# Side-chain preferences of a minibinder against a YHS domain protein

The target was a YHS domain protein from Bacteroidota.

Target sequence: MKKHIAIILVFLLHFFAFSQKTEHRNLDNKLAIQGYDPVSYIEQNKAVKGKKEFAVNVNGVIYYTSSAKNKELLKKFPTKYEPAYGGWCAFAMGDYGEKVEINPNTFKVIDGKTYLFYNKLFTNTLTSWNKNEEKLKKQANQNWEKLTKK

Starting binder sequence: QDPDYTDEQLEVFKAELFDLMDRLNAAEKNGDKAEEASLLAQILALRNKVGPHTFFYLLALFGRREKRERKERRRAREANGLDPHEED

Predicted complex (target, then binder):
Amino acid sequence: MKKHIAIILVFLLHFFAFSQKTEHRNLDNKLAIQGYDPVSYIEQNKAVKGKKEFAVNVNGVIYYTSSAKNKELLKKFPTKYEPAYGGWCAFAMGDYGEKVEINPNTFKVIDGKTYLFYNKLFTNTLTSWNKNEEKLKKQANQNWEKLTKK
Amino acid sequence: QDPDYTDEQLEVFKAELFDLMDRLNAAEKNGDKAEEASLLAQILALRNKVGPHTFFYLLALFGRREKRERKERRRAREANGLDPHEED
């Protein structure tokens, strides 16, 4: 009886912690970055589609990596490879404080962190970001903090 | 440089964009390349009319609607014992 209660409580705590950690992330059924490899942005400066066979679960967030090597790197250093602002558009976060979808091929690595951008329908927000990066980054950090209530 | 639009003006532009986007998605799904090209031209005309900043704001609203609707479809499919990702 005590073992069953402890197992249930541990399971419920994991479920609860999982829910809180993913609340603000840009996910599609737990999958981050539309299945693109978060490691390749930093290690290769390249947007590379991941593969399901190289999936990594980081506290309820599923990433597809593109190789066994990248899978191992993400497992060891998840914070390093996770994108800024939960994987939402950095420009929209800076400019409006809004969660906006991204194109996984439109990215910038800044001080070892991956930033992702909306780029569709005659609108490339990376271009707009580059015009005022320092101000927009400062605002995005403030807006993200406020939105996530850390 | 975008004008300051009223909330009523923004609702009109939102309805216009959402209609165009829904029709574009349907044309892409059906492989109707002539309709796709026509709709893309109309979407570009709307961007030029309202300005790039307003246009991006409206696109962001569309994206939130699409995400909400996709989540609801997956929940409905799960409730019926279907693969939640079949339409993806």
């Amino acid at each position: 009886m005590k073992k069953h209660i402890a197992i249930i409580l541990v399971f419920l705590l994991h479920f609860f912690a999982f829910s809180q950690k993913t609340e603000h992330r840009n996910l599609d059924n737990k999958l981050a970055i539309q299945g693109y490899d978060p490691v390749s942005y930093i290690e290769q400066n390249k947007a590379v589609k991941g593969k399901k066979e190289f999936a990594v679960n980081v506290n309820g967030v599923i990433y597809y990596t593109s190789s066994a090597k990248n899978k191992e790197l993400l497992k060891k250093f998840p914070t390093k490879y996770e994108p800024a602002y939960g994987g939402w558009c950095a420009f929209a976060m800076g400019d409006y404080g809004e969660k906006v979808e991204i194109n996984p091929n439109t990215f910038k690595v800044i001080d070892g962190k991956t930033y992702l951008f909306y780029n569709k329908l005659f609108t490339n927000t990376l271009t707009s970001w580059n015009k005022n990066e320092e101000k927009l980054k400062k605002q995005a950090n403030q807006n993200w903090e406020k939105l996530t209530k850390k | 440089q975008d004008p300051d639009y009223t909330d009523e003006q923004l609702e009109v532009f939102k309805a216009e964009l959402f209609d165009l986007m829904d029709r574009l998605n349907a044309a892409e799904k059906n492989g109707d390349k002539a309709e796709e090209a026509s709709l893309l031209a109309q979407i570009l005309a709307l961007r030029n009319k309202v300005g790039p900043h307003t246009f991006f704001y409206l696109l962001a609203l569309f994206g939130r609607r699409e995400k909400r609707e996709r989540k609801e479809r997956r929940r409905a499919r799960e409730a019926n014992g279907l693969d939640p990702h079949e339409e993806d």

All structures and binding effects described here were predicted by computation rather than measured.

## The Leu121–Phe122 loop and the surface around Tyr96 of the target

Per the model, leucine in place of Arg47, in binder helix 2, probably lowered affinity sharply relative to the starting design, the initial template. Arginine had hydrogen-bonded to the backbone of target Phe122, which a leucine side chain cannot do. The variant could not be placed reliably, so the cause remained uncertain.

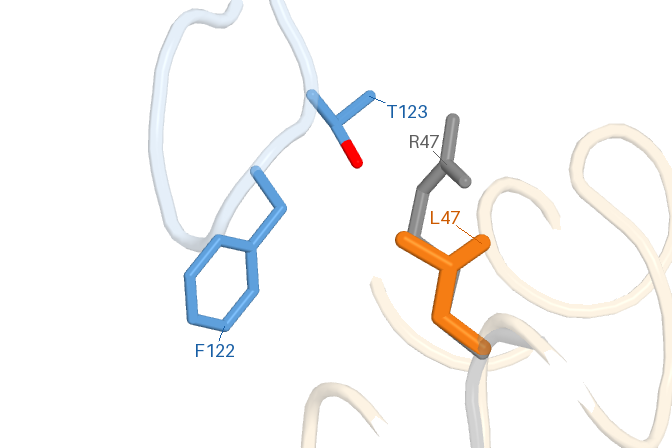
Leucine (orange) in place of Arg47 (gray), overlaid on the template's pose, with target Phe122 and Thr123 (blue). The close-ups each come from a single predicted structure, whose polar contacts are dashed; the text goes by what most predictions agree on, which may be fewer bonds.

Judged against the template, the variant with proline in place of Leu24 had a looser predicted hold. Leu24 had only grazed target Leu121, and no dependable complex emerged. Proline lacks a backbone amide hydrogen and may have distorted helix 1.

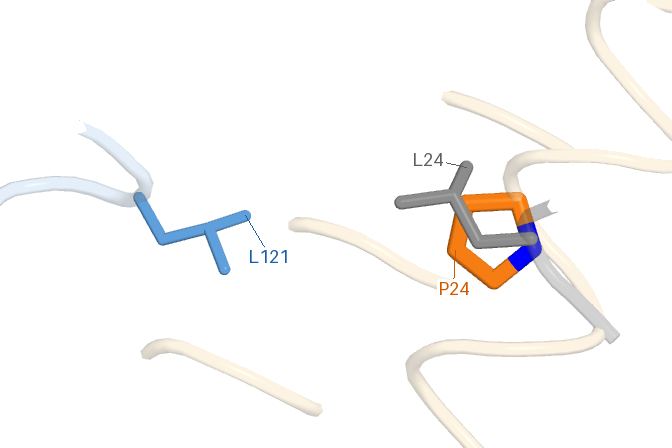
Proline in place of Leu24, beside target Leu121.

Histidine in place of Phe56, in helix 3, greatly weakened predicted binding. Phenylalanine had nestled among target Phe91, Ala92, Tyr96, Val100, Tyr118, Thr123 and Thr125. The variant's placement was uncertain, but a smaller, polar ring presumably suited this largely hydrophobic pocket poorly.

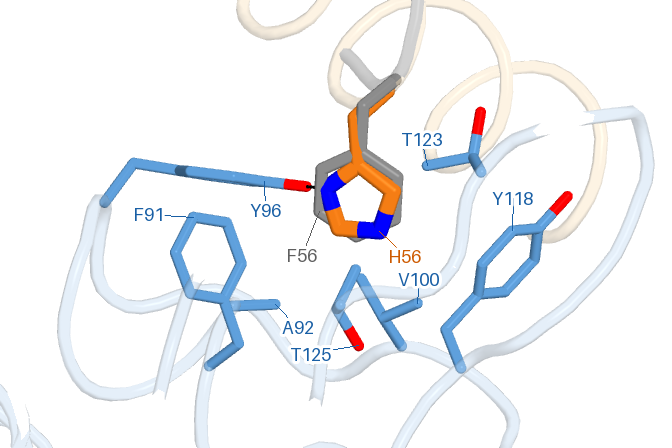
Histidine in place of Phe56, among target Phe91, Tyr96, Val100 and Tyr118.

Arginine in place of Ala60, together with glutamine in place of Lys71, probably boosted affinity substantially, according to the model. Alanine had scarcely reached target Val100, whereas arginine lay against Tyr96 and Val100 and formed a salt bridge with Glu98. Neither residue at binder position 71 made a persistent contact, which pointed to Arg60, although the mutations were not tested separately. This variant became the template.

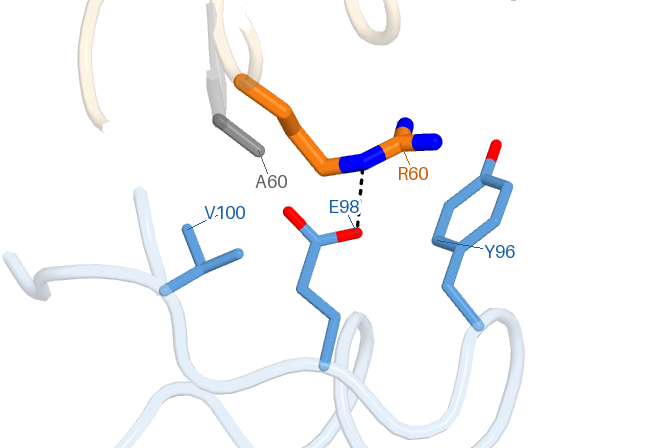
Arginine in place of Ala60, with target Tyr96, Glu98 and Val100.

With glutamine in place of Leu59, the modelled hold was firmer than the template's. Leucine had rested against target Tyr118 and Leu121. Glutamine kept the Tyr118 packing and hydrogen-bonded to Tyr118, Thr123 and the backbone of Lys120 and Leu121. Satisfying these polar groups apparently outweighed the loss of packing by binder Leu40 and Phe55, and the mutation was carried forward.

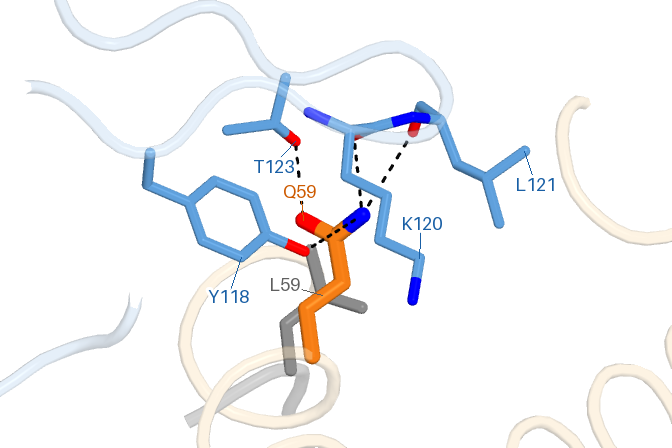
Glutamine in place of Leu59, with target Tyr118, Lys120, Leu121 and Thr123.

Phenylalanine in place of Met21, in helix 1, had no appreciable effect on predicted binding. Both side chains leaned on target Leu121, suggesting that a ring added little, and methionine was retained.

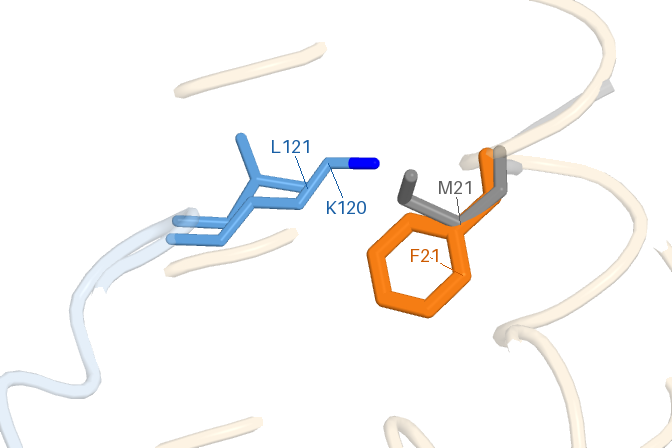
Phenylalanine in place of Met21, near target Lys120 and Leu121.

## Helix 3 and its neighbours across the target's loops

Per the model, isoleucine in place of Phe56 with tyrosine in place of Arg74 probably lowered affinity greatly. Isoleucine reached only Thr123 in the target's pocket, while tyrosine lay against target Asp28 and Asn29 without arginine's salt bridge to Asp28. Given the histidine result, an underfilled pocket seemed the likelier cause, though neither mutation was isolated.

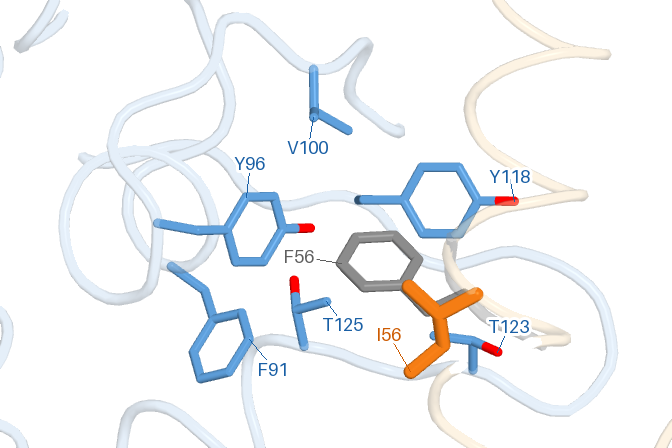
Isoleucine in place of Phe56, with target Phe91, Tyr96, Tyr118 and Thr123.

The variant with methionine in place of Arg60 and arginine in place of Lys67 had a predicted hold neither firmer nor looser than the template's. Methionine still covered target Tyr96 and Val100 but gave up the Glu98 salt bridge. Arg67 preserved lysine's links to target Glu101 and the Leu27 backbone, and added packing against Trp88. The mutations may have been individually neutral or mutually offsetting, and neither was kept.

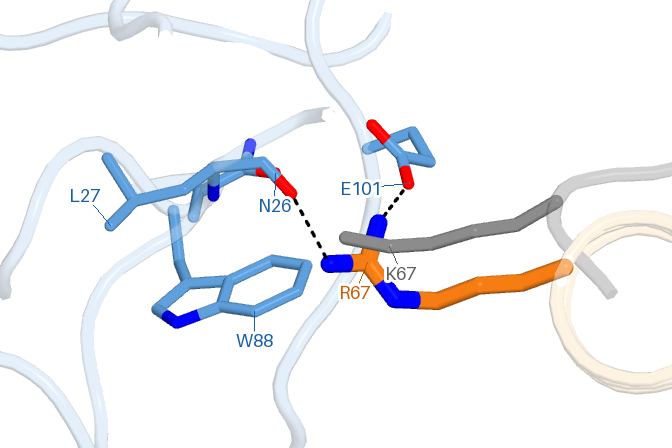
Arginine in place of Lys67, with target Asn26, Leu27, Trp88 and Glu101.

Aspartate in place of Met21, combined with lysine in place of Arg70, left computed binding essentially unchanged, and the template stood. Aspartate only brushed target Lys120 and Leu121, while lysine maintained the salt bridge to target Asp28. Methionine's packing therefore appeared dispensable, and either cation seemed adequate at position 70.

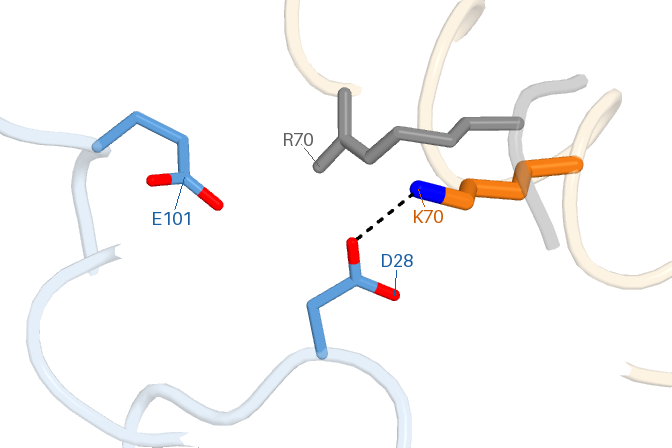
Lysine in place of Arg70, with target Asp28 and Glu101.

Histidine in place of Gln59 probably reduced affinity severely, by the model's estimate. It packed against target Tyr118 and Leu121 and still hydrogen-bonded to Tyr118, but the bonds to Thr123 and the loop backbone disappeared. A rigid ring seemingly could not reproduce the geometry of glutamine's flexible amide.

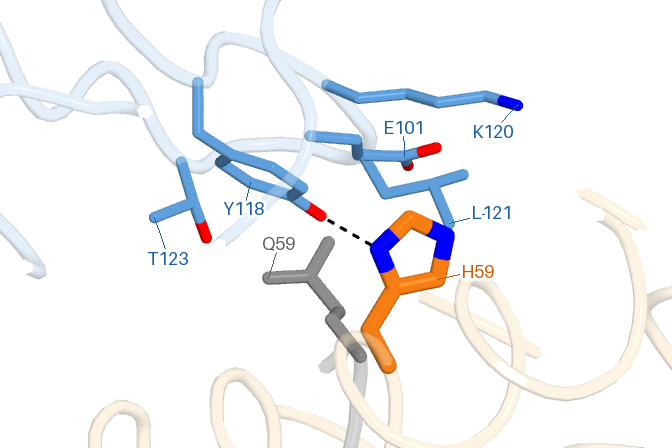
Histidine in place of Gln59, with target Tyr118, Lys120, Leu121 and Thr123.

## The flanks at target Asn29 and Phe122

Compared with the template, the variant with tyrosine in place of His85, in the binder's C-terminal loop, had much the same predicted hold. Tyrosine stayed against target Asn29 without histidine's hydrogen bond, implying that this bond contributed little. Histidine was retained.

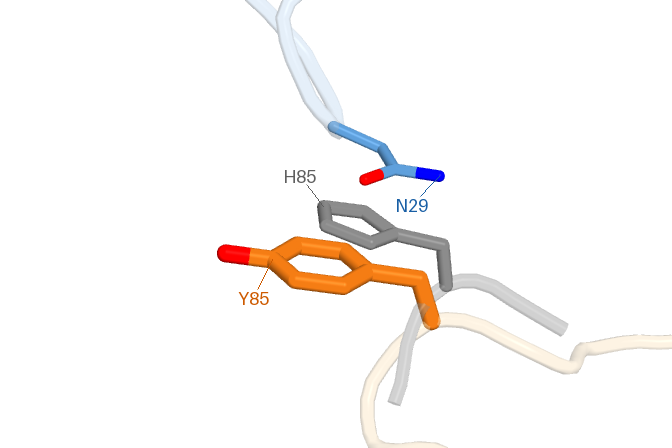
Tyrosine in place of His85 beside target Asn29, with the template overlaid on the variant's pose.

Glycine in place of Arg74, in helix 3, improved predicted binding. Arginine's packing and salt bridge with target Asp28 vanished, and glycine hardly met Asn29, so the local contacts did not explain the gain. Elsewhere, binder Lys67 gained a salt bridge to Asp28 and packing against target Trp88, while binder Phe55 settled onto target Phe122. Removing the long side chain may have let the helix seat better. This variant became the template.

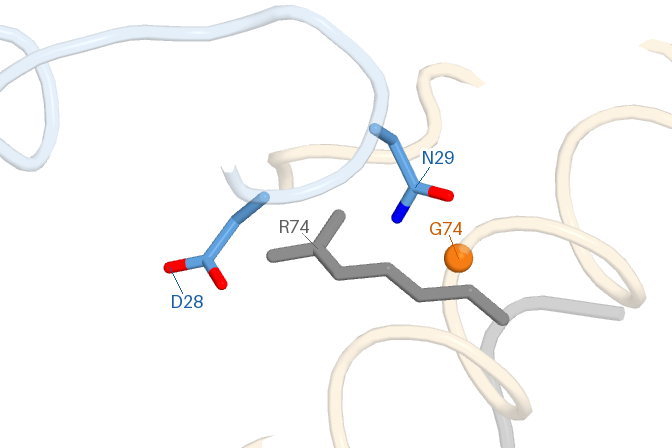
Glycine in place of Arg74, near target Asp28 and Asn29.

Per the model, tryptophan in place of Leu40, in helix 2, probably did not alter affinity. The indole pressed against target Leu121 and Phe122, which leucine had only skimmed, but binder Arg47 and Gln59 each lost a hydrogen bond to that loop's backbone. Gains and losses plausibly cancelled, and leucine stayed.

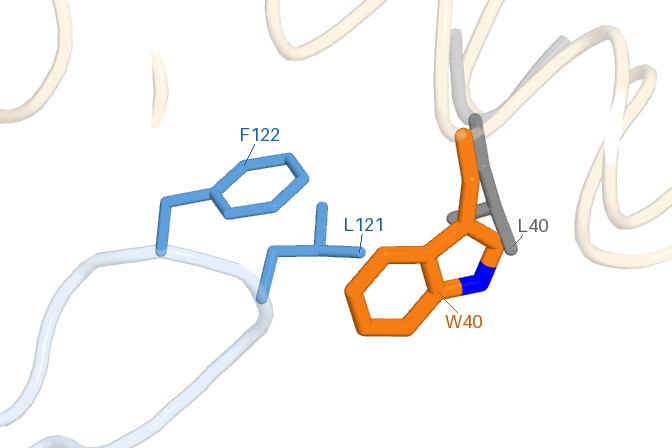
Tryptophan in place of Leu40, with target Leu121 and Phe122.

## Charged and polar side chains of helices 2 and 3

With valine in place of Arg60 and tyrosine in place of Lys67, the modelled hold was looser than the template's. Valine touched only target Val100, losing Tyr96 and Glu98. Tyrosine lay against target Leu27 and kept the bond to its backbone, but forfeited the Asp28 and Glu101 salt bridges and the Asn26 and Trp88 contacts. Removing two cations from opposite an acidic surface was a plausible cause, though their shares were unresolved.

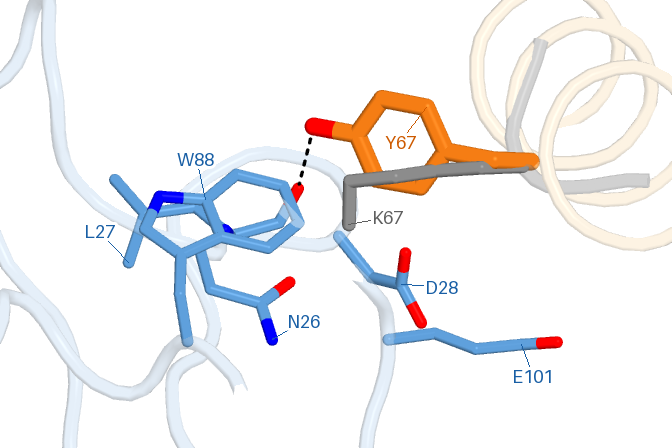
Tyrosine in place of Lys67, with target Leu27, Asp28, Trp88 and Glu101.

Methionine in place of Gln59, alongside asparagine in place of Arg64, weakened predicted binding. Methionine rested on target Lys120 with none of glutamine's hydrogen bonds, and the short, neutral asparagine could not replace the salt bridge to target Glu98. Either loss could have been responsible.

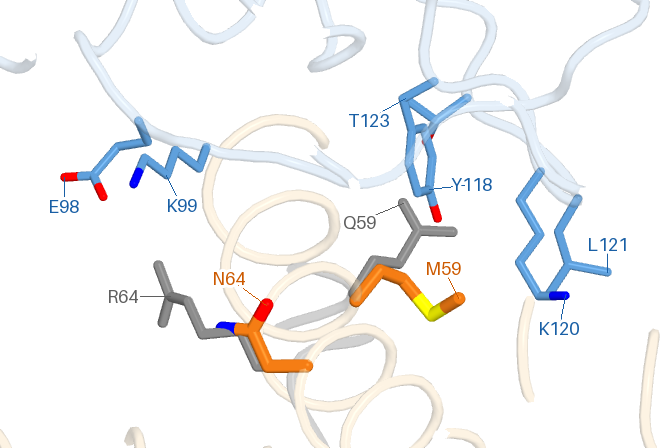
Methionine in place of Gln59 and asparagine in place of Arg64, with target Glu98, Tyr118, Lys120 and Thr123.

Isoleucine in place of Glu66 with alanine in place of Gly74 probably lowered affinity, according to the model. Isoleucine found no lasting partner where glutamate had paired with target Lys120, while alanine packed against target Asn29. That salt bridge had lapsed without penalty in both Met21 variants, so the added methyl group may also have mattered, but the effects could not be separated.

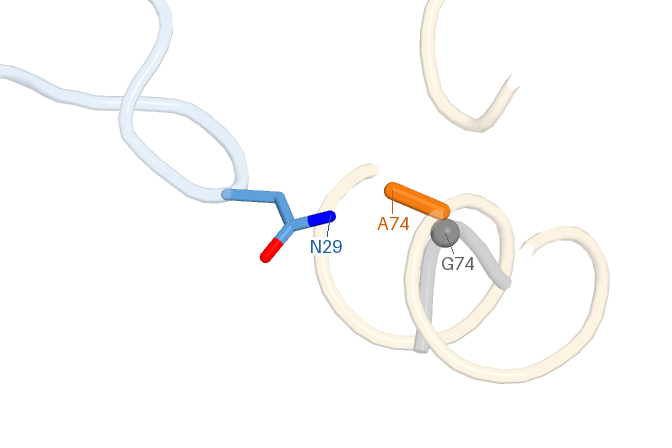
Alanine in place of Gly74, beside target Asn29.

Judged against the template, the variant with phenylalanine in place of Arg47 had a looser predicted hold. The ring kept arginine's packing against target Phe122 but not its backbone hydrogen bond, and binder Leu24 and Gln59 lost contacts with target Leu121. Together with the leucine result, this suggested that hydrophobic contact could not replace arginine. The Trp40 variant had tolerated the same losses, perhaps because it added packing.

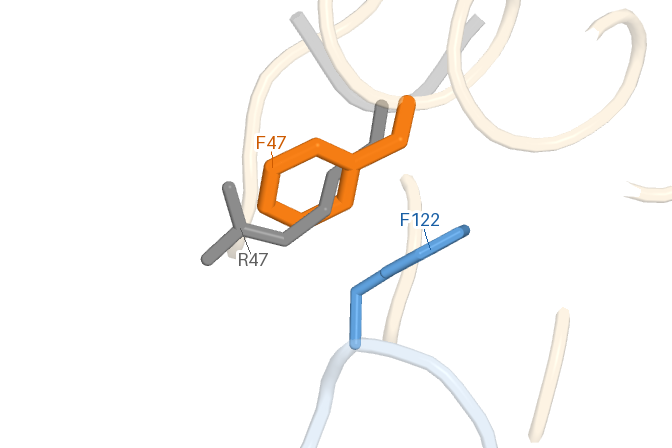
Phenylalanine in place of Arg47, beside target Phe122.

## The interface as a whole

The best design combined Gln59, Arg60, Gln71 and Gly74. It was predicted to bind far better than the starting design, and its interface was modelled with confidence.

Final binder sequence: QDPDYTDEQLEVFKAELFDLMDRLNAAEKNGDKAEEASLLAQILALRNKVGPHTFFYLQRLFGRREKRERQERGRAREANGLDPHEED

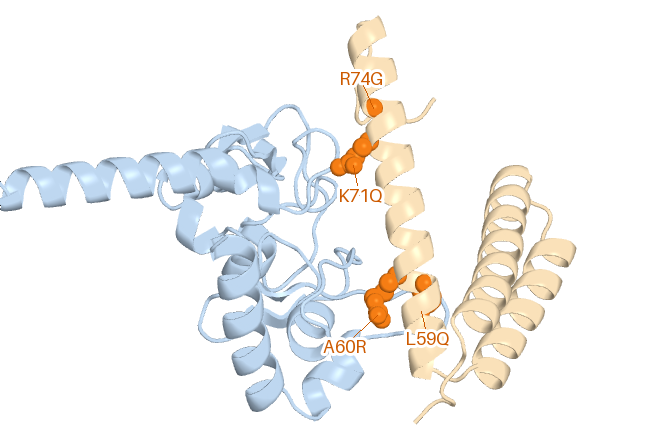
The final complex, with the target pale blue, the binder pale orange and the side chains that differ from the start as orange spheres.

The predictions favored an interface carried by binder helix 3, with phenylalanine at position 56 filling the hydrophobic pocket and glutamine at 59 hydrogen-bonding along the target's Tyr118–Thr123 loop. Arginine at 47 supported that loop from helix 2. Position 60 appeared to need a long side chain reaching target Tyr96 and Val100. Cations at 64, 67 and 70 complemented target Glu98, Glu101 and Asp28, and glycine was preferred at 74. Binder positions 21, 40 and 85 tolerated the mutations tried.

The predictions disfavored proline at 24, hydrophobic replacements at 47 and histidine at 56 or 59. Paired mutations also argued, less directly, against isoleucine at 56 and against stripping charged side chains from the contact face of helix 3 between positions 60 and 67.